User: The target is the Fe-S cluster assembly iron-binding protein IscA from Eubacteriales, or possibly one domain of it.

Target sequence: MDEIYQIIEERIRQAGCMLDIRGCDIYAEIADFAEDKEDGTYIFMSKPSDNVVFEYKIDVMADNLNLSYIDINSPEGSCHIDFDN

Starting antibody Fv: VH: QVQLVQSGAEVKKPGSSVKVSCKASGGSLSIYGLHWVRQAPGQGLEWMGGIGRFEARIDYNQRFKGRVTITADESTSTAYMELSSLRSEDTAVYYCARKGFFDYSSSYFDYWGQGTLVTVSS VL: DIVMTQTPLSLSVTPGQPASISCRSSQSVLEKYGLYFFHWYLQKPGQSPQLLIYFASIRYSGVPDRFSGSGSGTDFTLKISRVEAEDVGVYYCMQSRKGLLTFGQGTKLEIK

Predicted structure:
């Protein structure tokens, strides 16, 4: 679990995102969204504040999740975090 | 920073209703993700219900059997909890608390209001 | 309903000594993809509750590193490596796995 959180945080930093975002919070959001979903690819949005929108693309599987990207839009700008490579 | 400021203490008679407010700083959508937790004197914490962050779905603890109504006013950034058919055992401090940063996470409460004492006595 | 059972219900500790609080859930709080939706709060005298540990083991911002959380399955533990006077209060565990959110009954920590 700690390794997954660190990977997410490292990719956020590498993408140059200015928001202080914890990997555990990202993982918890996609996991909670996906738990009752059938297998497939999903694009969903989260709006943690009035001016901040997260867009996620994930692949849901019975025993696994794949996070493809996060798009973050805020007053400070936009940020795209790619996880597929 | 998020601040949650609750309405003042109330004294109510059995059989009446009380409506507690919780004003959230940080914008009009800051009322989403607000939950209500109560604590009777000398007792533990009991979850009452809350408003979801994204879909604004309202969930209730069924132990209250429909006596709790949770609403919100986006224009004032204020959430409300109304408890009807009050009994003496409803005497408690009522807290509003904000569910974590994200919409879908069934997560922790990171910010809490100061609490509102409701006393039910004849 | 998921019942959360804390032990002990009361704890008296000499300053500088360790403390340990256990919490057991009546059902697993493990999410499908490996998260424990289990959290610890401290309510200091006269104050609102405050978050200490979330997802079983992660310290919330500003929480001293003498606090640690661990556990798996249905058994979880909060440890304080060296108790200080400011740690006095009631500690609550909470599960947030789907449906009804439930708290443990609380553990009162006092300085001896």
């Amino acid at each position: 679990m700690d390794e997954i959180y660190q990977i997410i945080e490292e990719r956020i930093r590498q993408a140059g995102c200015m928001l202080d975002i914890r990997g555990c919070d990202i993982y918890a959001e996609i996991a909670d969204f996906a738990e009752d979903k059938e297998d497939g690819t999903y694009i969903f949005m989260s709006k943690p504040s009035d001016n901040v929108v997260f867009e996620y693309k994930i692949d849901v599987m019975a025993d696994n999740l794949n996070l493809s990207y996060i798009d973050i839009n805020s007053p400070e700008g936009s940020c795209h975090i790619d996880f597929d490579n | 920073q998020v601040q949650l400021v609750q309405s003042g203490a109330e004294v109510k008679k059995p059989g009446s209703s009380v409506k507690v407010s919780c004003k959230a700083s940080g914008g009009s959508l800051s009322i989403y993700g607000l939950h209500w937790v109560r604590q009777a004197p000398g007792q533990g914490l009991e979850w009452m219900g809350g408003i979801g962050r994204f879909e604004a779905r309202i969930d209730y603890n069924q132990r209250f059997k429909g006596r709790v109504t949770i609403t919100a006013d986006e224009s004032t950034s204020t959430a409300y909890m109304e408890l009807s058919s009050l009994r003496s055992e409803d005497t408690a401090v009522y807290y509003c608390a904000r569910k974590g940063f994200f919409d879908y996470s069934s997560s922790y409460f990171d910010y809490w209001g100061q609490g509102t004492l409701v006393t039910v006595s004849s | 309903d998921i019942v959360m059972t804390q032990t002990p219900l009361s704890l008296s500790v000499t300053p500088g000594q360790p403390a340990s609080i256990s919490c057991r859930s009546s059902q697993s709080v493990l999410e499908k993809y490996g998260l424990y939706f289990f959290h610890w709060y401290l309510q200091k005298p006269g104050q609102s509750p405050q978050l200490l540990i979330y997802f079983a083991s992660i310290r919330y911002s500003g929480v001293p590193d003498r606090f640690s959380g661990s556990g798996s399955g249905t058994d979880f533990t909060l440890k304080i490596s060296r108790v200080e006077a400011e740690d006095v209060g009631v500690y609550y565990c909470m599960q947030s796995r789907k449906g009804l959110l439930t708290f443990g009954q609380g553990t009162k920590l006092e300085i001896k």

Whether binding rises or falls is predicted here, as are the structures, and none of it is confirmed by measurement.

With each chain numbered sequentially, H: and L: marking the heavy and light chains, and target residues unprefixed, what does L:R97Y in CDR-L3 do?

Advisor: It gives a large predicted loss. L:Arg97 forms a salt bridge with Glu35, which a neutral tyrosine cannot replace, and the variant has no reliable modelled placement on the target. That charge pair probably helps anchor the light chain. The starting design remains the incumbent.

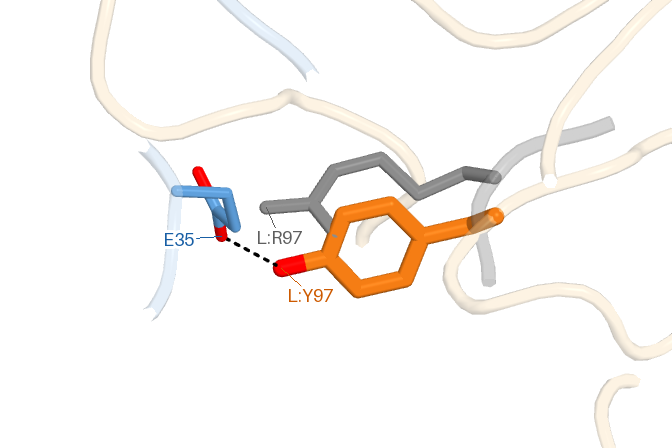
L:R97Y beside Glu35, with the old side chain gray, the new one orange and target residues blue. Throughout, dashed lines are the polar contacts of just the one model drawn; the text goes by what most predictions agree on, which may be fewer bonds.

User: How does L:Y60N in CDR-L2 fare?

Advisor: It underperforms in silico and is dropped. L:Tyr60 has no consistent contact, whereas the asparagine hydrogen-bonds to Arg22. H:Tyr108 also bonds to Arg22, and L:Lys98 pairs with Asp32. However, H:Leu29 leaves Asp50, H:Tyr104 leaves Phe44, and H:Glu74 comes near the like-charged Asp50. These wider shifts may outweigh the new bonds.

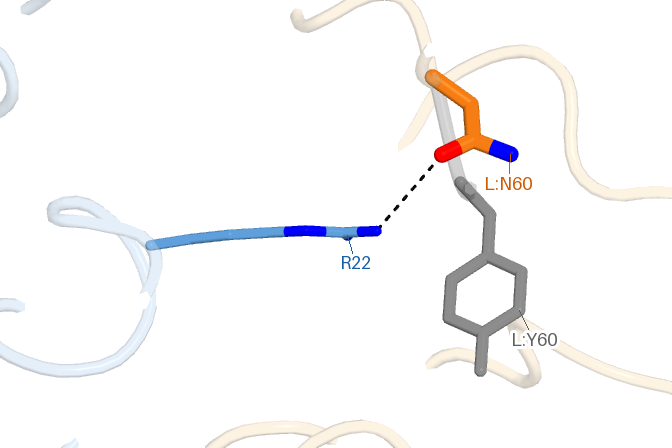
L:Y60N with the target's Arg22.

User: What about H:S105F in CDR-H3?

Advisor: The predicted loss is large, so serine stays. H:Ser105 rests against Ala28 on a target helix, and with phenylalanine the complex cannot be modelled with confidence. A bulky ring probably does not fit this close to the helix.

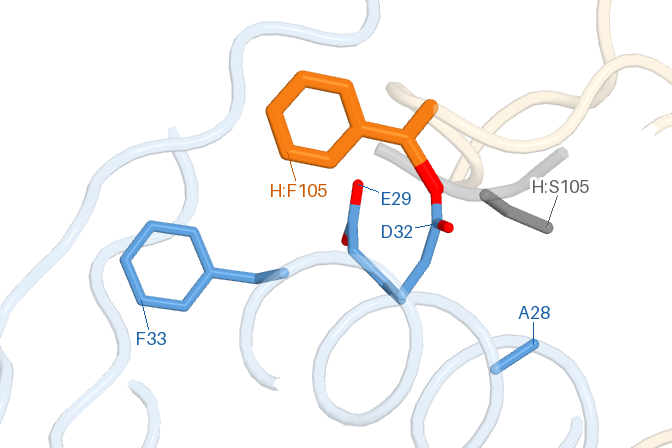
H:S105F with Ala28, Glu29, Asp32 and Phe33.

User: What happens with L:E31K, a charge reversal in CDR-L1?

Advisor: It is about level with the incumbent in silico and is not kept. L:Glu31 touches Ala31 and sits near the similarly charged Glu35. Lysine instead forms a salt bridge with Asp32 and lies against Glu35, while elsewhere H:Leu29 loses Asp50. The charges look better matched, yet no net benefit is predicted.

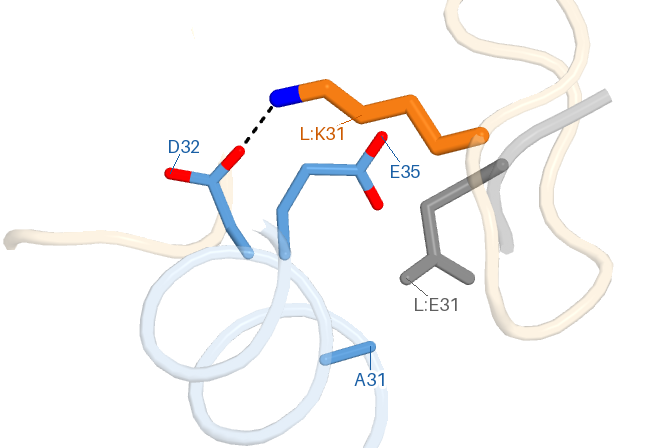
L:E31K with Ala31, Asp32 and Glu35.

User: And H:R53W in CDR-H2?

Advisor: This step underperforms badly in silico, and the incumbent stands. H:Arg53 hydrogen-bonds to the backbone of Pro48, while the tryptophan variant finds no convincing binding position. A rigid indole may be unable to reach this target loop as the long, flexible arginine does.

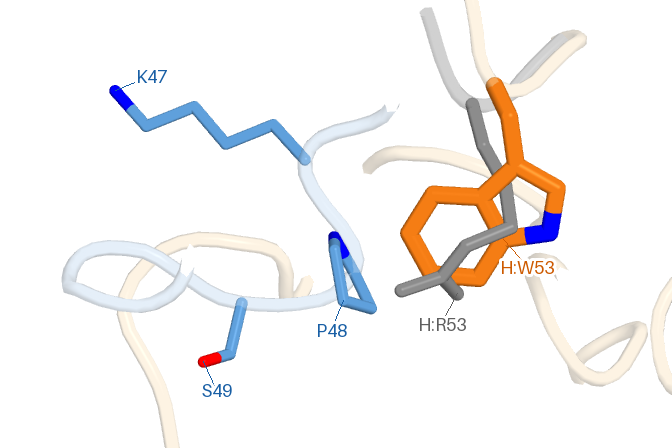
H:R53W laid onto the earlier design's pose, with Lys47, Pro48 and Ser49.

User: What does H:F102G in CDR-H3 do?

Advisor: It brings a predicted gain and becomes the incumbent. H:Phe102 lies against Asp25, Ile26, Glu29 and Phe54, whereas glycine only grazes Glu29, Ser46 and Pro48. The neighbouring H:Phe101 takes over the contacts with Asp25 and Ile26, and H:Ser30 bonds to Asp50 as H:Leu29 lets go. The adjacent rings may have crowded each other, or glycine's flexibility may let the loop settle. A side chain with many contacts can still be dispensable.

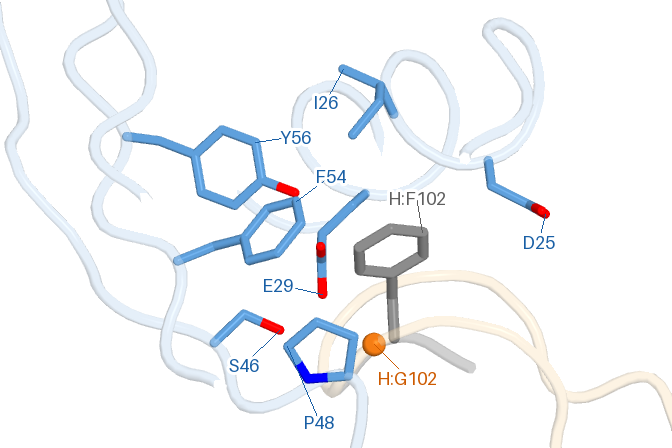
H:F102G with Asp25, Ile26, Glu29, Ser46, Pro48 and Phe54.

User: On that background, how does L:R59H in CDR-L2 compare?

Advisor: Predicted binding is essentially unchanged, so arginine stays. L:Arg59 only brushes Arg22, and the histidine bonds to it through its own backbone, while H:Asp103 stops packing against Ser46. These small changes may cancel.

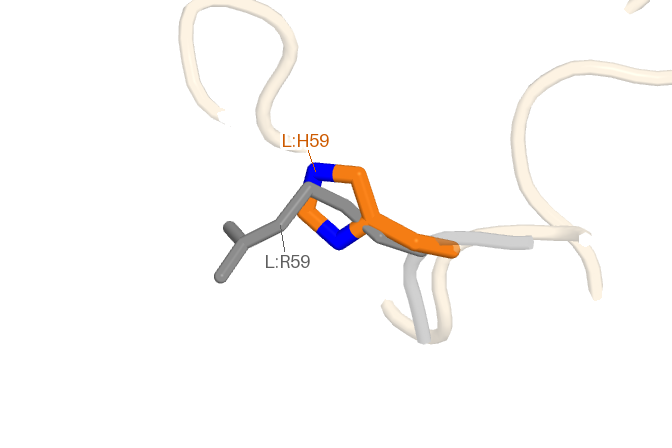
Close-up of L:R59H, with no target residue near enough to draw.

User: What comes of L:K32D in CDR-L1?

Advisor: A large predicted loss, and the mutation is discarded. L:Lys32 lies against Glu35 and Ala62, but the aspartate variant has no dependable modelled complex. A likely cause is repulsion from a surface already made acidic by Asp32 and Glu35.

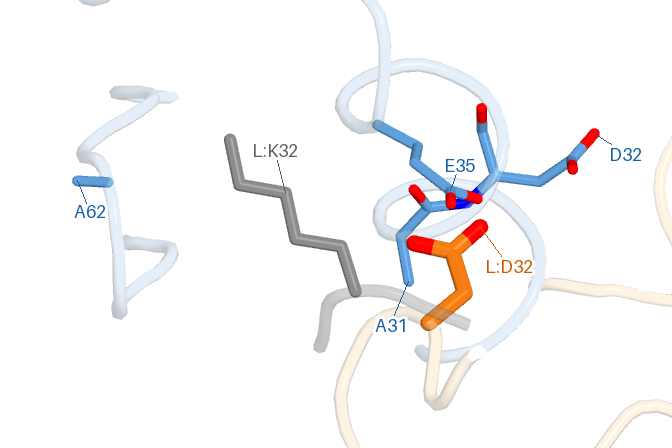
L:K32D laid onto the earlier design's pose, with Ala31, Asp32, Glu35 and Ala62.

User: And H:D103R in CDR-H3?

Advisor: It underperforms the incumbent in silico and is set aside. H:Asp103 bonds through its backbone to Glu29 and Ser46, packs against Ser46, and hydrogen-bonds to the backbone of Lys47. Arginine keeps the Glu29 bond but trades the rest for a bond to the backbone of Met45. It may be too long to sit snugly against this strand, however acidic the target is overall.

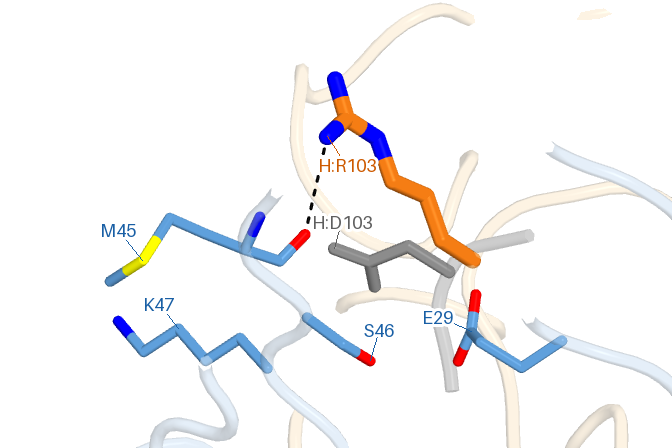
H:D103R with Glu29, Met45, Ser46 and Lys47.

User: What about H:Y104L, one residue along?

Advisor: The result is a predicted loss, so tyrosine is retained. H:Tyr104 bonds through its backbone to Glu29 and spans from Glu29 and Phe33 on the helix to Phe44 and Ser46 on the strand. Leucine touches only the helix, at Glu29, Asp32 and Phe33, and lacks the backbone bond. H:Ser105 also loses Ala28. The aromatic ring's reach appears to matter.

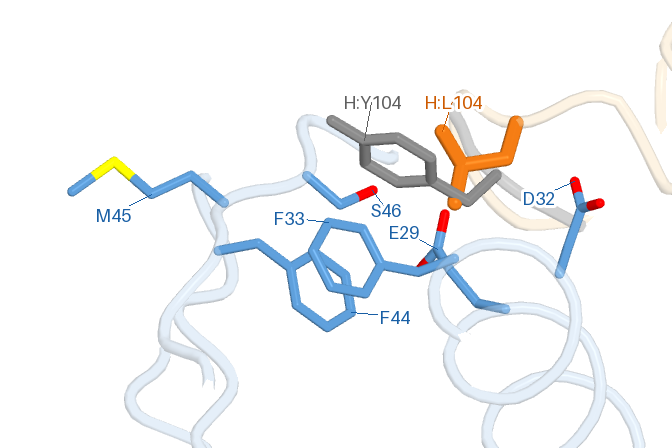
H:Y104L with Glu29, Asp32, Phe33, Phe44 and Ser46.

User: Back in CDR-L1, how does L:E31N fare?

Advisor: It outperforms the incumbent in silico and is carried forward with H:F102G. Asparagine keeps the Ala31 contact, removes the negative charge beside Glu35, and hydrogen-bonds to Glu35 and the backbone of Ala31. L:Lys32 adds a backbone bond to Glu35, while L:Leu35 loses Tyr27. On the starting background, L:E31K also removes the repulsion and adds that backbone bond without a gain, so the amide's own hydrogen bonds plausibly make the difference.

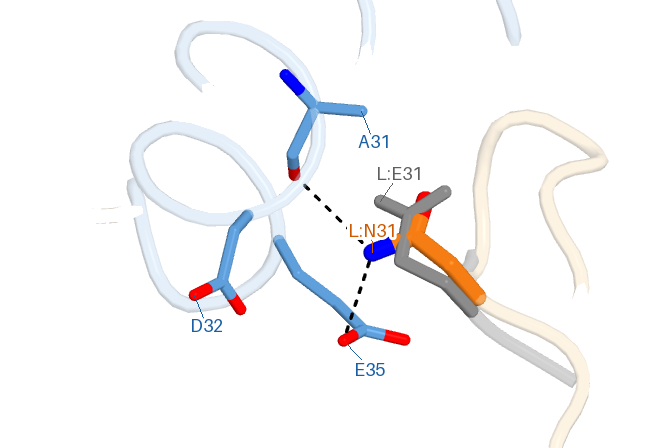
L:E31N with Ala31, Asp32 and Glu35.

User: What does H:Y32R in CDR-H1 change?

Advisor: It makes no clear predicted difference and is not adopted. H:Tyr32 scarcely reaches Asp50, and arginine finds no lasting partner. Some contacts shift elsewhere, but this position seems too peripheral for the added charge to help.

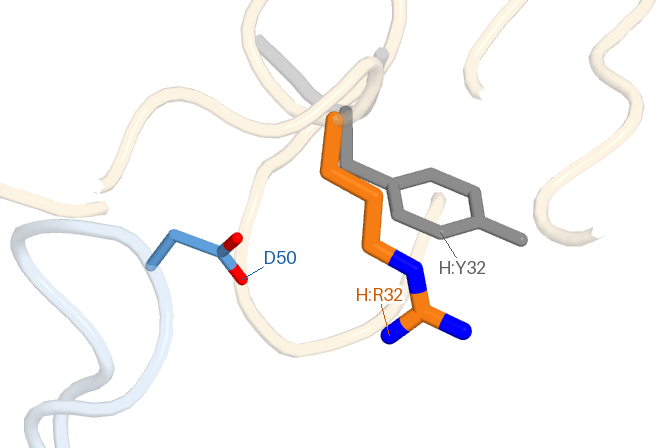
H:Y32R with the target's Asp50.

User: How about H:D103H in CDR-H3?

Advisor: This step roughly ties with the incumbent in silico, so aspartate stays. Histidine keeps the backbone bond to Glu29 and the packing against Ser46, but loses the hydrogen bonds to Ser46 and Lys47. Neither those bonds nor the negative charge therefore looks essential. Arginine's predicted loss here more likely reflects its length or the missing Ser46 packing.

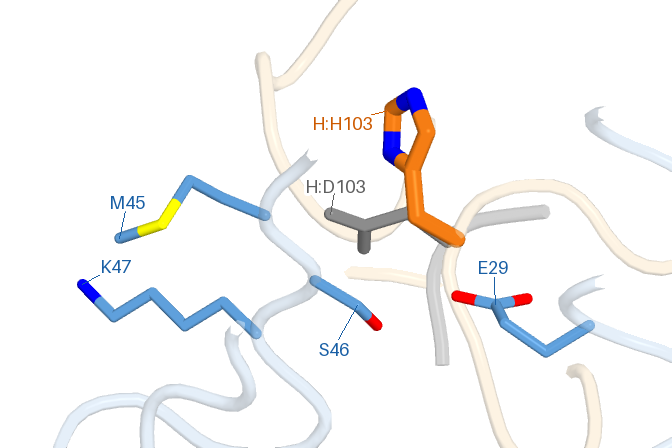
H:D103H with Glu29, Met45, Ser46 and Lys47.

User: And H:K99S, at the start of CDR-H3?

Advisor: It underperforms by a wide margin in silico and is rejected. H:Lys99 has no persistent contact with the target, yet the serine variant cannot be placed reliably. The contacts do not explain this, though the lysine may support the loop's shape or supply useful positive charge.

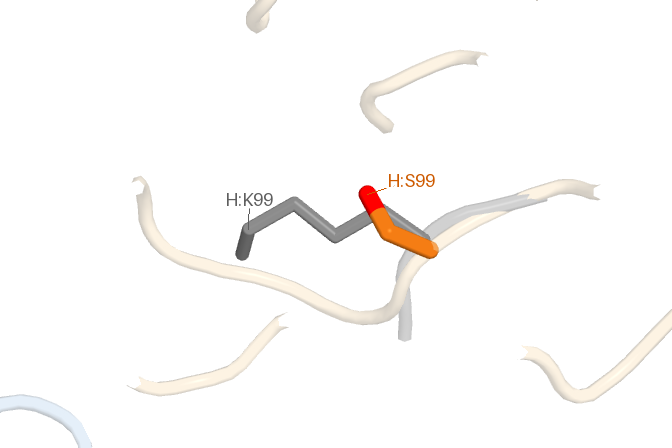
Close-up of H:K99S, with no target residue near enough to draw.

User: What does L:L35I in CDR-L1 do?

Advisor: It yields a predicted gain and becomes the incumbent. Leucine and isoleucine both rest against Ala28, so the contacts leave the gain unexplained. Branching closer to the backbone might steady the loop or fit the helix better.

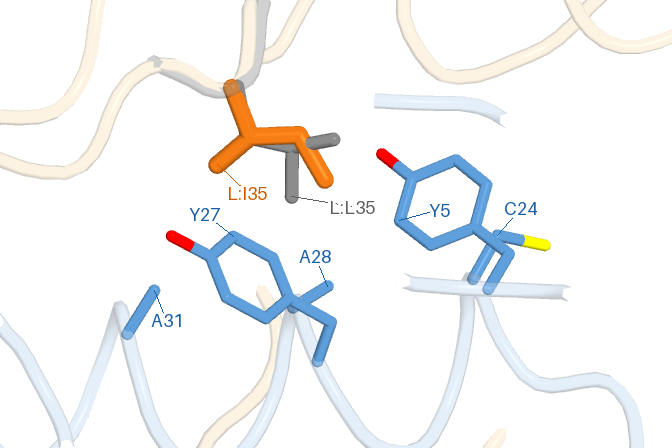
L:L35I with Tyr5, Cys24, Tyr27, Ala28 and Ala31.

User: Which design is best overall, and what does this target want from a binder?

Advisor: The best carries H:F102G, L:E31N and L:L35I. It far outperforms the starting design in silico, and its interface is modelled with confidence.

Final sequence: VH: QVQLVQSGAEVKKPGSSVKVSCKASGGSLSIYGLHWVRQAPGQGLEWMGGIGRFEARIDYNQRFKGRVTITADESTSTAYMELSSLRSEDTAVYYCARKGFGDYSSSYFDYWGQGTLVTVSS VL: DIVMTQTPLSLSVTPGQPASISCRSSQSVLNKYGIYFFHWYLQKPGQSPQLLIYFASIRYSGVPDRFSGSGSGTDFTLKISRVEAEDVGVYYCMQSRKGLLTFGQGTKLEIK

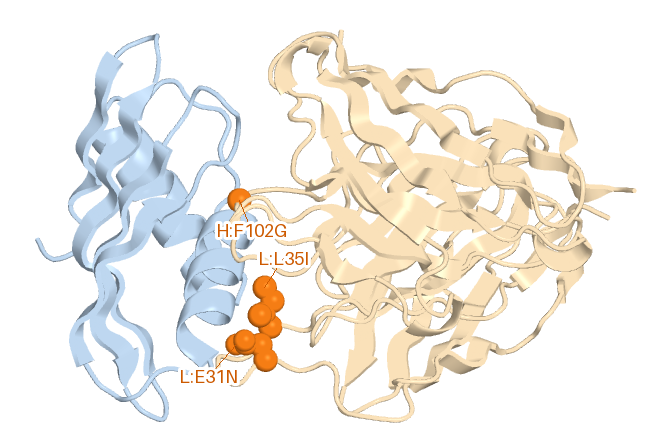
The whole final complex, with the target pale blue, the binder pale orange and the side chains that differ from the start as orange spheres.

The predictions favor a binder that grips the acidic helix from Cys24 to Glu35 and reaches the neighbouring strands with CDR-H3. In that loop, H:Phe101 covers Asp25, Ile26, Pro48 and Phe54, and the aromatic H:Tyr104 links helix to strand. Small residues are preferred beside these rings, namely H:Gly102 and H:Ser105, while either aspartate or histidine suits H:103.

Around Glu35, they favor the positive L:Arg97 and L:Lys32 together with a neutral, hydrogen-bonding amide at L:31. They also prefer isoleucine at L:35 against Ala28, and keeping both H:Arg53 near Lys47 and H:Lys99 at the base of CDR-H3.

They disfavor aromatic replacements for L:Arg97 or H:Arg53, an acid at L:32, a bulky ring at H:105, arginine at H:103 and leucine at H:104. Residues without steady contacts, such as H:Lys99 and L:Tyr60, are not automatically free to change. None of the mutations to lysine or arginine gives a predicted gain, so on this acidic surface local fit seems to count for more than extra positive charge.